Student: The target is TusB, a sulfurtransferase complex subunit from Neiella.

Target sequence: MSSVSDRPIALLYVIRDEISGNWLDLVTEDDVIVLVENGVYRQQSQLPPISRIYALTSDCSARSVEPRAQIIDHGQWVDLSLRCQHIIRI

Starting nanobody, numbered sequentially: QVQLQESGGGLVQPGGSLRLSCAASGSTSSIARMGWYRQAPGKQREQVATIWDSGGTFYADSVKGRFTISRDNAKNTVYLQMNSLKPEDTAVYYCNALLRAGSTTRTQSWGQGTQVTVSS

Predicted structure:
Amino acid sequence: MSSVSDRPIALLYVIRDEISGNWLDLVTEDDVIVLVENGVYRQQSQLPPISRIYALTSDCSARSVEPRAQIIDHGQWVDLSLRCQHIIRI
Amino acid sequence: QVQLQESGGGLVQPGGSLRLSCAASGSTSSIARMGWYRQAPGKQREQVATIWDSGGTFYADSVKGRFTISRDNAKNTVYLQMNSLKPEDTAVYYCNALLRAGSTTRTQSWGQGTQVTVSS
């Protein structure tokens, strides 16, 4: 599994739902997106074109979703969470 | 604050082309993303095409392959090249900029809009 970026993280978006909201309008390159639970289905739609989008491998496997984003495990998710300034859960 | 000035709208026949421009002024170093939204009468405003400061782009499915967004960083200007225009592209097109207002704070700036009408 590839390492996650070591660049500073402003906002960590934890996306647990397929449903779109206006959060897409506010994402910047300083941010990270992590797709978990049903949020992994968002990979079937066009995501904001930022460089740091990750999907939790166990949630993709559980839902038979072929990853398009870089996959991560729970440990990598913890690492991202500890490095960000603020977490936004959707 | 950032001010956005749009130009290039107008009336065009189906199959025709238009090029929209949006020049940004003010605190332009805060711009994280610029782009175009549109709103037709009786419909919600929708994202058309956007370009991030990283160079990444987004296109609505309805315009993919026909519209191209580009950016001139020296002029803080974005362009929307609209080819193969269809009547359903008729709308007011708004320039939008996403601004970094702090390390985690974001705000948006909007232009006044420019009318694009595609009809015979």

Tutor: All structures and outcomes here are computed rather than measured, with effects on binding inferred from models of the complex.

Student: What happens with leucine 98 to lysine, in the binder's CDR3?

Tutor: The predicted effect is strongly negative. Leu98 rests against the target's Leu26 and Thr28, and with lysine the complex has no reliable modelled arrangement. A charged tip is probably a poor match for the nonpolar surface of Leu26.

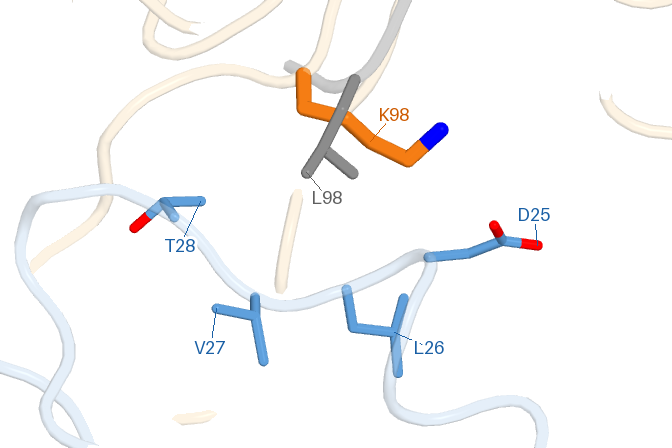
Binder leucine 98 to lysine near target Asp25, Leu26, Val27 and Thr28, with the old side chain gray, the new one orange and target residues blue. The close-ups each come from a single predicted structure, whose polar contacts are dashed; the description keeps to bonds found in a majority of the models.

Student: And leucine 98 to proline?

Tutor: That is also predicted to be strongly deleterious, with no dependable placement of the binder. Proline is nonpolar, but it lacks leucine's reach toward the target's Leu26 and restricts the backbone. Either could matter.

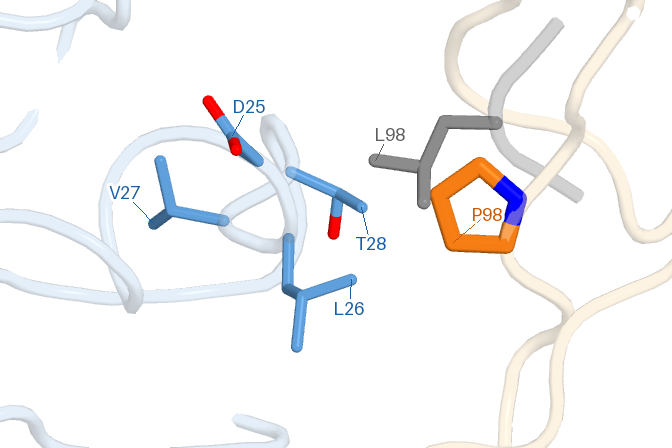
Binder leucine 98 to proline, with target Asp25 through Thr28.

Student: In CDR2, what about tryptophan 52 to asparagine?

Tutor: The predicted effect is plainly negative. Trp52 lies against the target's Pro49 and hydrogen-bonds to the backbone of its Val27. With asparagine, the binder's position becomes uncertain. A small amide can form hydrogen bonds, but presumably cannot replace a broad ring against proline.

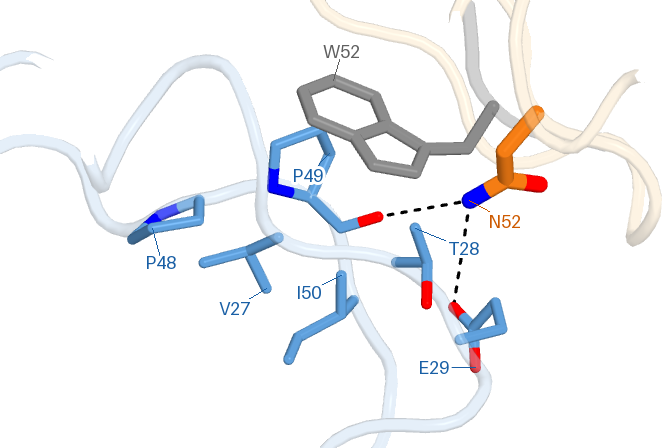
Binder tryptophan 52 to asparagine, with target Val27 through Glu29 and Pro48 through Ile50.

Student: How does serine 103 to lysine fare, in CDR3?

Tutor: It is predicted to be neutral. Ser103 hydrogen-bonds to the target's Gln85, whereas lysine only grazes the target's Ala10. That bond appears dispensable, but lysine brings no advantage, so serine stays.

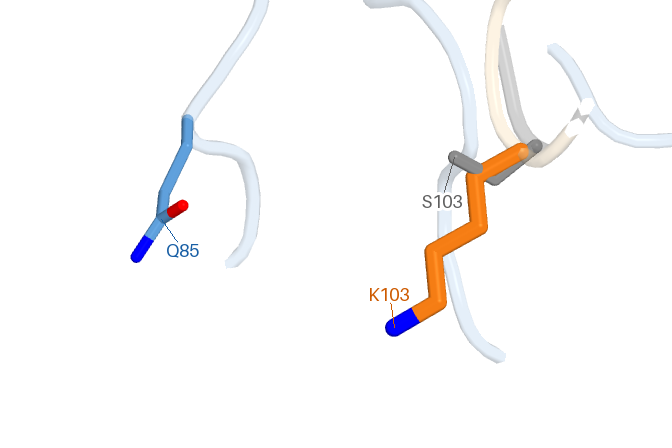
Binder serine 103 to lysine, with target Gln85.

Student: What about threonine 105 to serine, in the same loop?

Tutor: The prediction is essentially unchanged. Neither side chain makes a lasting contact with the target, so removing a methyl group probably alters little at the interface. The working design is still the starting sequence.

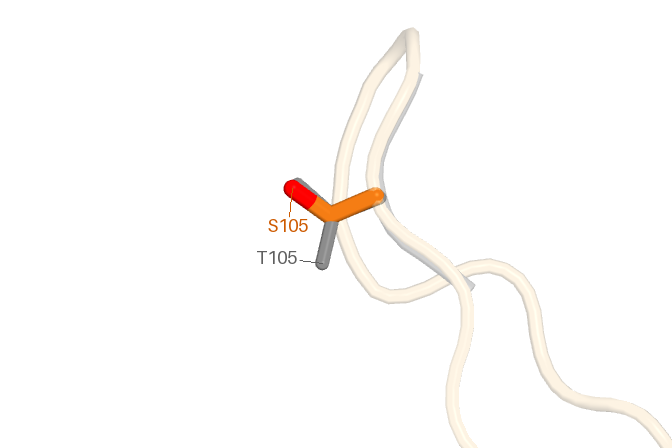
Binder threonine 105 to serine, with no target residue close enough to draw.

Student: What does arginine 33 to lysine do in CDR1?

Tutor: Its predicted effect is strongly positive, and this candidate becomes the working design. Arg33 lies against the target's Asp25 and hydrogen-bonds to its backbone. Lys33 bonds to the backbone of Leu24, Asp25 and Val27. Carbonyl oxygens tend to be exposed at the end of a helix, and lysine's compact ammonium group may fit among them better than arginine's wide, flat tip.

Elsewhere, the binder's Tyr37 settles against the target's Asp25, Trp52 against Ile50, and Phe58 against Leu47. The binder's Trp52 loses its bond to Val27, and Arg100 no longer lies against the target's Asp30, though their salt bridge remains.

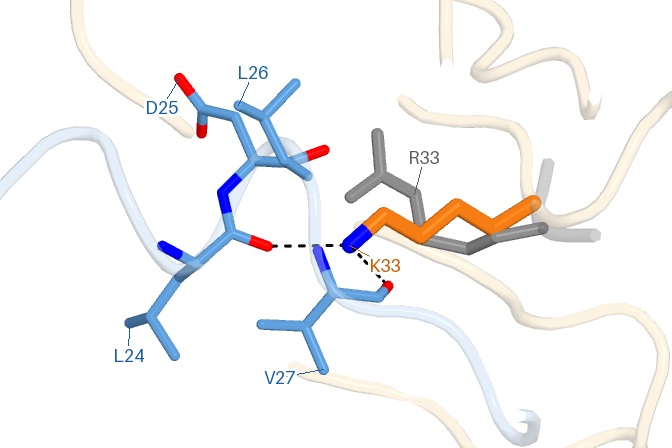
Binder arginine 33 to lysine, with target Leu24 through Val27.

Student: With Lys33 in place, what about leucine 98 to threonine?

Tutor: This replacement is predicted to be strongly deleterious. Leu98 touches the target's Leu26 in the working design, and threonine leaves no credible modelled complex. It is shorter and more polar than leucine. Together with lysine and proline, it suggests that this spot needs a nonpolar side chain with enough reach.

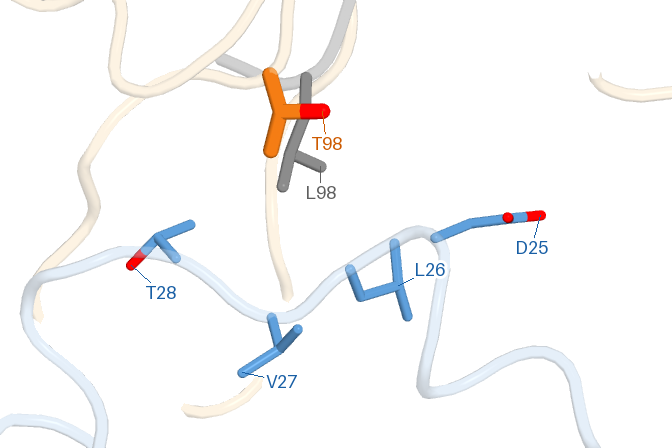
Binder leucine 98 to threonine, with target Asp25 through Thr28.

Student: And arginine 106 to valine, in CDR3?

Tutor: The predicted effect is strongly negative. Arg106 lies along the target's Leu11 and Thr28, hydrogen-bonds to Thr28 and the backbone of Leu26, and forms a salt bridge with Asp31. With valine, the binder cannot be placed reliably. Valine lacks arginine's length, charge and hydrogen-bond donors, and this candidate cannot show which loss matters most.

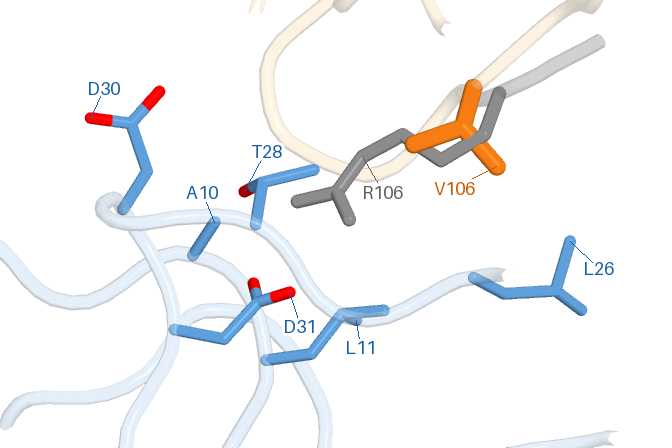
Binder arginine 106 to valine, with target Ala10, Leu11, Leu26, Thr28, Asp30 and Asp31.

Student: What comes of threonine 104 to serine, also in CDR3?

Tutor: It is predicted to be plainly deleterious. Thr104 nestles against the target's Ala10, Leu11, Gln85 and His86. Serine stays against Ala10 and Leu11 and hydrogen-bonds to His86, but gives up the close fit with Gln85. Threonine's methyl group may help fill this site.

In CDR2, Trp52 regains its bond to the target's Val27 but leaves Pro48, while Phe58 leaves Leu47 and Pro48. The whole binder may be sitting a little differently.

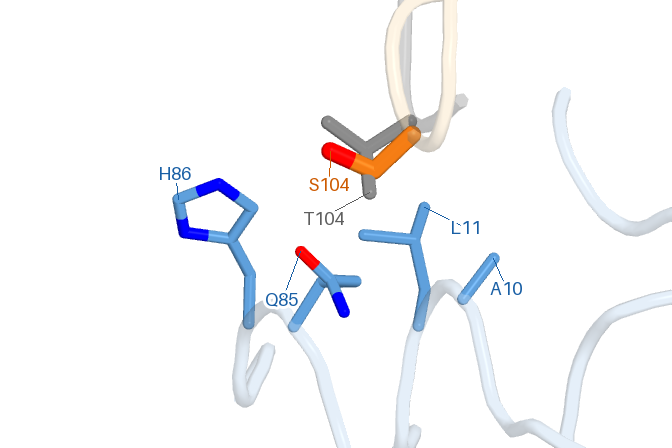
Binder threonine 104 to serine, with target Ala10, Leu11, Gln85 and His86.

Student: What about serine 103 to glycine?

Tutor: Here the predicted effect is strongly negative. Glycine only brushes the target's Gln85, where serine forms a hydrogen bond, and the CDR2 contacts shift as they do with Ser104. The lost bond is an unconvincing explanation, because lysine loses it without penalty in the starting design. Glycine's flexibility may unsettle the loop, but the contacts do not establish that.

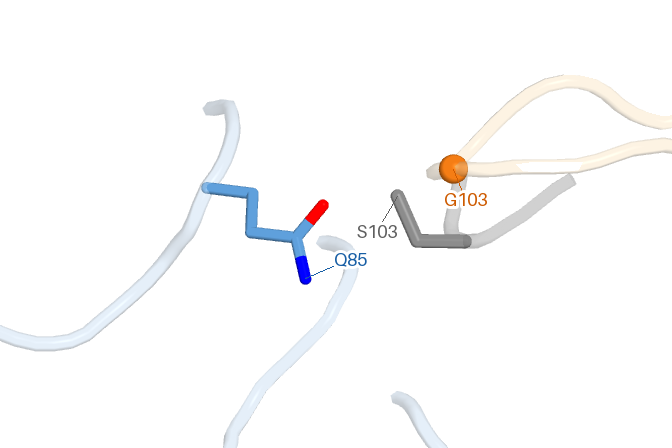
Binder serine 103 to glycine, with target Gln85.

Student: And arginine 100 to serine, in that loop?

Tutor: This one is predicted to be neutral. Arg100's salt bridge with the target's Asp30 disappears, and serine finds no regular partner. The binder's Arg106 also loses its hydrogen bond to the target's Thr28. The bridge may be exposed to water, where charge pairs often contribute little. The working design keeps Arg100.

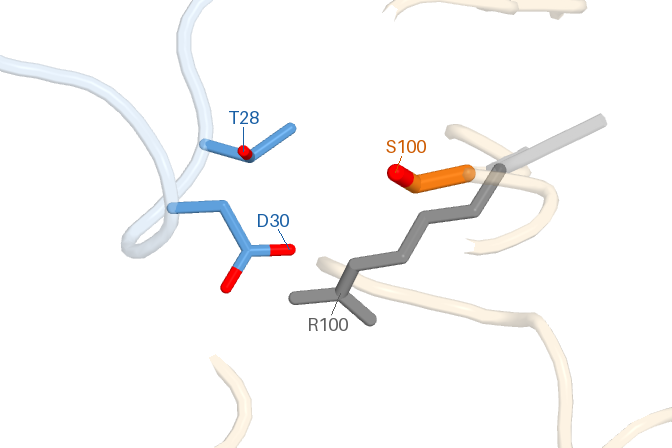
Binder arginine 100 to serine, with target Thr28 and Asp30.

Student: In CDR2, how does phenylalanine 58 to arginine turn out?

Tutor: A strongly deleterious effect is predicted. Phe58 covers the target's Gln46, Leu47, Pro48 and Pro49, and arginine trades that surface for a salt bridge with the target's Asp25. The binder's Lys33 now lies against Asp25 but loses its bonds to Leu24 and Val27. Trp52 regains its bond to Val27 and leaves Ile50. The new charge pair apparently cannot repay the lost ring contacts and the disturbance around Lys33.

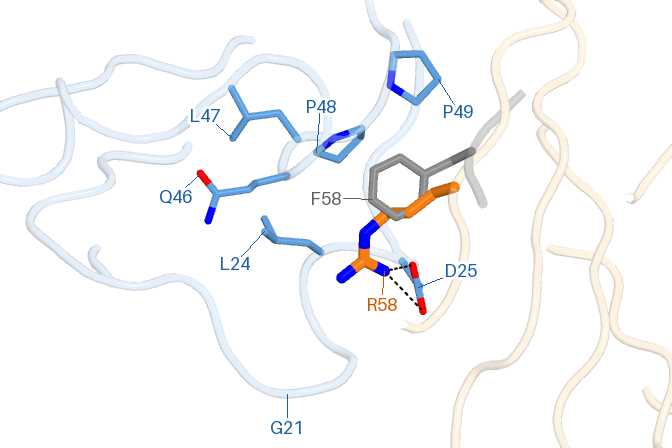
Binder phenylalanine 58 to arginine, with target Gly21, Leu24, Asp25 and Gln46 through Pro49.

Student: What about threonine 104 to glutamine?

Tutor: The predicted effect is strongly negative. Threonine's snug fit gives way to glancing contact with the target's Leu11 and His86. The binder's Phe58 also comes away from the target's Leu47, Pro48 and Pro49. Glutamine is probably too long for this site, despite being polar like threonine.

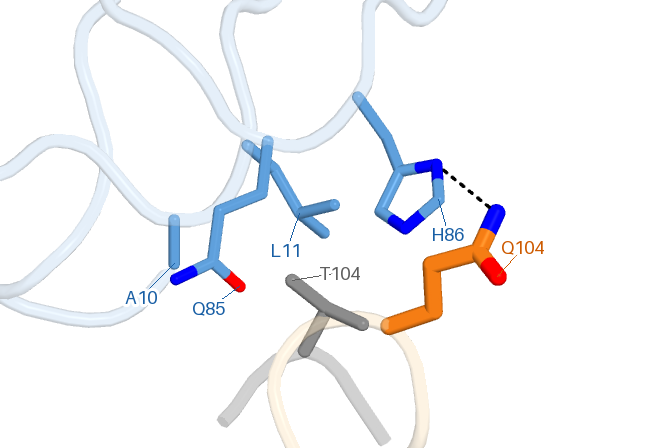
Binder threonine 104 to glutamine, with target Ala10, Leu11, Gln85 and His86.

Student: And threonine 104 to alanine?

Tutor: Alanine is likewise predicted to be strongly deleterious. Of threonine's target partners, it keeps only Leu11. The CDR2 contacts shift as with serine, and the binder's Lys33 moves against the target's Asp25. Serine's milder penalty suggests that the hydroxyl helps, while threonine's advantage over both points to its branched shape.

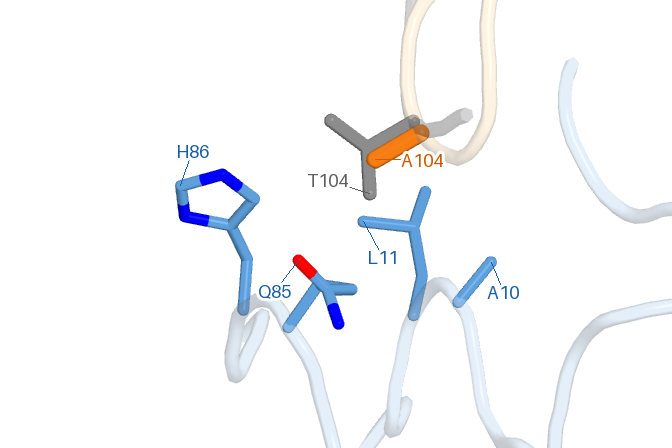
Binder threonine 104 to alanine, with target Ala10, Leu11, Gln85 and His86.

Student: What happens with tryptophan 52 to tyrosine?

Tutor: The predicted effect is plainly positive, and Tyr52 joins Lys33 in the working design. Trp52 touches the target's Val27, Thr28, Pro48, Pro49 and Ile50, while tyrosine keeps just Pro49 and Ile50. The binder's Ser103 also loses its bond to the target's Gln85.

These contacts do not explain the gain. Given the result with asparagine, an aromatic ring seems useful here, and the smaller ring may simply be easier to accommodate.

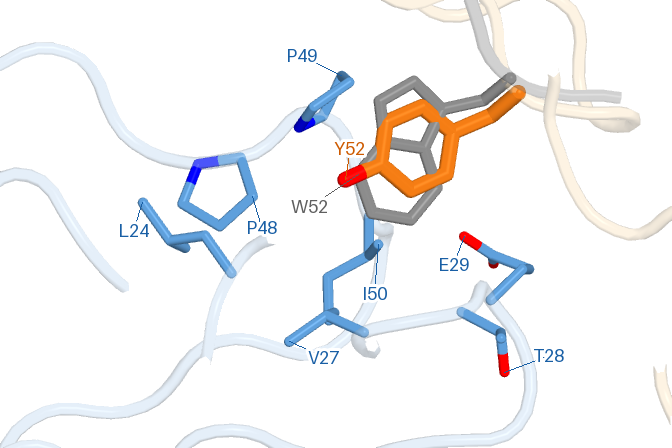
Binder tryptophan 52 to tyrosine, with target Leu24, Val27 through Glu29 and Pro48 through Ile50.

Student: What about serine 54 to tryptophan, nearby in CDR2?

Tutor: That replacement is predicted to be strongly deleterious. Ser54 only skims the target's Glu29 and Pro49, and tryptophan presses against both. The binder's Ser103 recovers its bond to the target's Gln85, but Phe58 loses Leu47 and Pro48. The added bulk may push CDR2 out of a more favorable position.

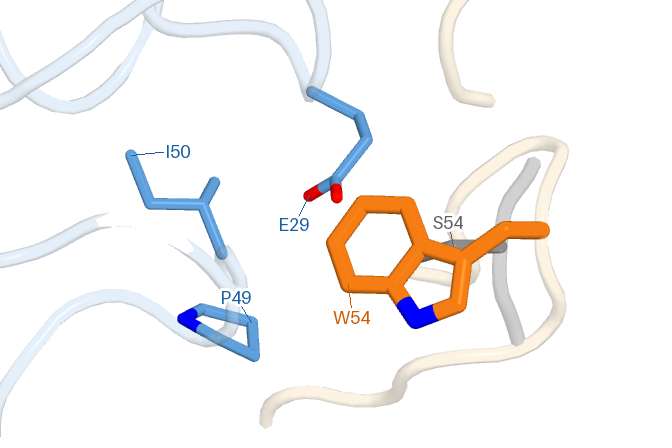
Binder serine 54 to tryptophan, with target Glu29, Pro49 and Ile50.

Student: And aspartate 53 to lysine, in the same loop?

Tutor: It is predicted to be neutral. Both side chains make only faint contact with the target's Glu29, so reversing the charge creates no salt bridge. The binder's Tyr52 now touches Glu29, and Ser54 hydrogen-bonds to it through its backbone and side chain, without a net predicted gain. Asp53 stays.

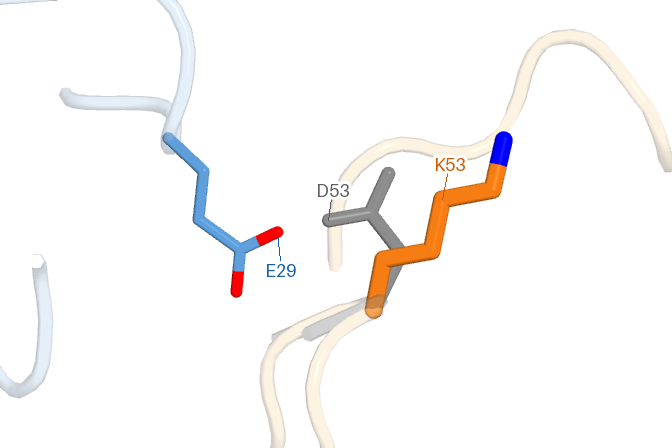
Binder aspartate 53 to lysine, with target Glu29.

Student: Which design is best overall?

Tutor: The one carrying arginine 33 to lysine and tryptophan 52 to tyrosine. Its predicted binding is far better than the starting design's, though the modelled interface is only moderately certain.

Final sequence: QVQLQESGGGLVQPGGSLRLSCAASGSTSSIAKMGWYRQAPGKQREQVATIYDSGGTFYADSVKGRFTISRDNAKNTVYLQMNSLKPEDTAVYYCNALLRAGSTTRTQSWGQGTQVTVSS

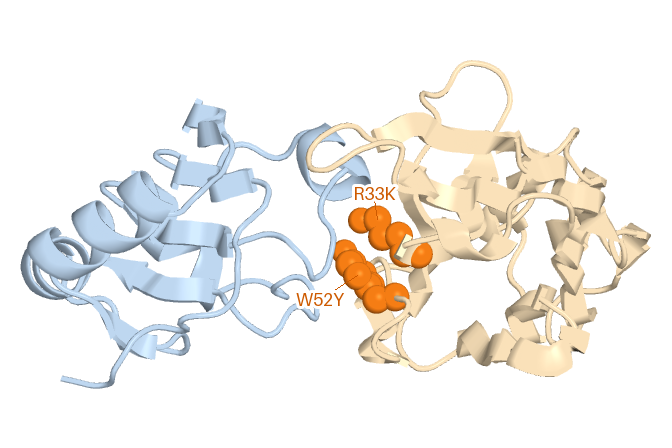
The whole final complex, with the target pale blue, the binder pale orange and side chains that differ from the start as orange spheres.

Student: So what does this target want from a binder?

Tutor: Around the target's Leu24 to Asp31, the predictions favor a compact positive group at binder position 33, with lysine bonding to the backbone. They also favor the nonpolar reach of Leu98 against Leu26, and the long, charged Arg106 extending to Asp31. The binder's Ala32 against Thr28 and Tyr37 bonded to Asp25 complete this region, though neither is tested.

At the target's Gln46 to Ile50, they favor aromatic rings at binder positions 52 and 58, with tyrosine preferred at 52. By the target's Ala10, Leu11 and Gln85, they favor the small, branched, hydroxyl-bearing Thr104. Binder positions 53, 100 and 105 tolerate the replacements tried.

The predictions argue against glycine at 103, a bulky ring at 54, a smaller or longer side chain at 104, and swapping Leu98 or Phe58 for a charged residue. Extra contacts alone do not make a better candidate, and several deleterious ones share a loss of Phe58's contact with the target's Leu47 and Pro48, so that fit appears worth preserving.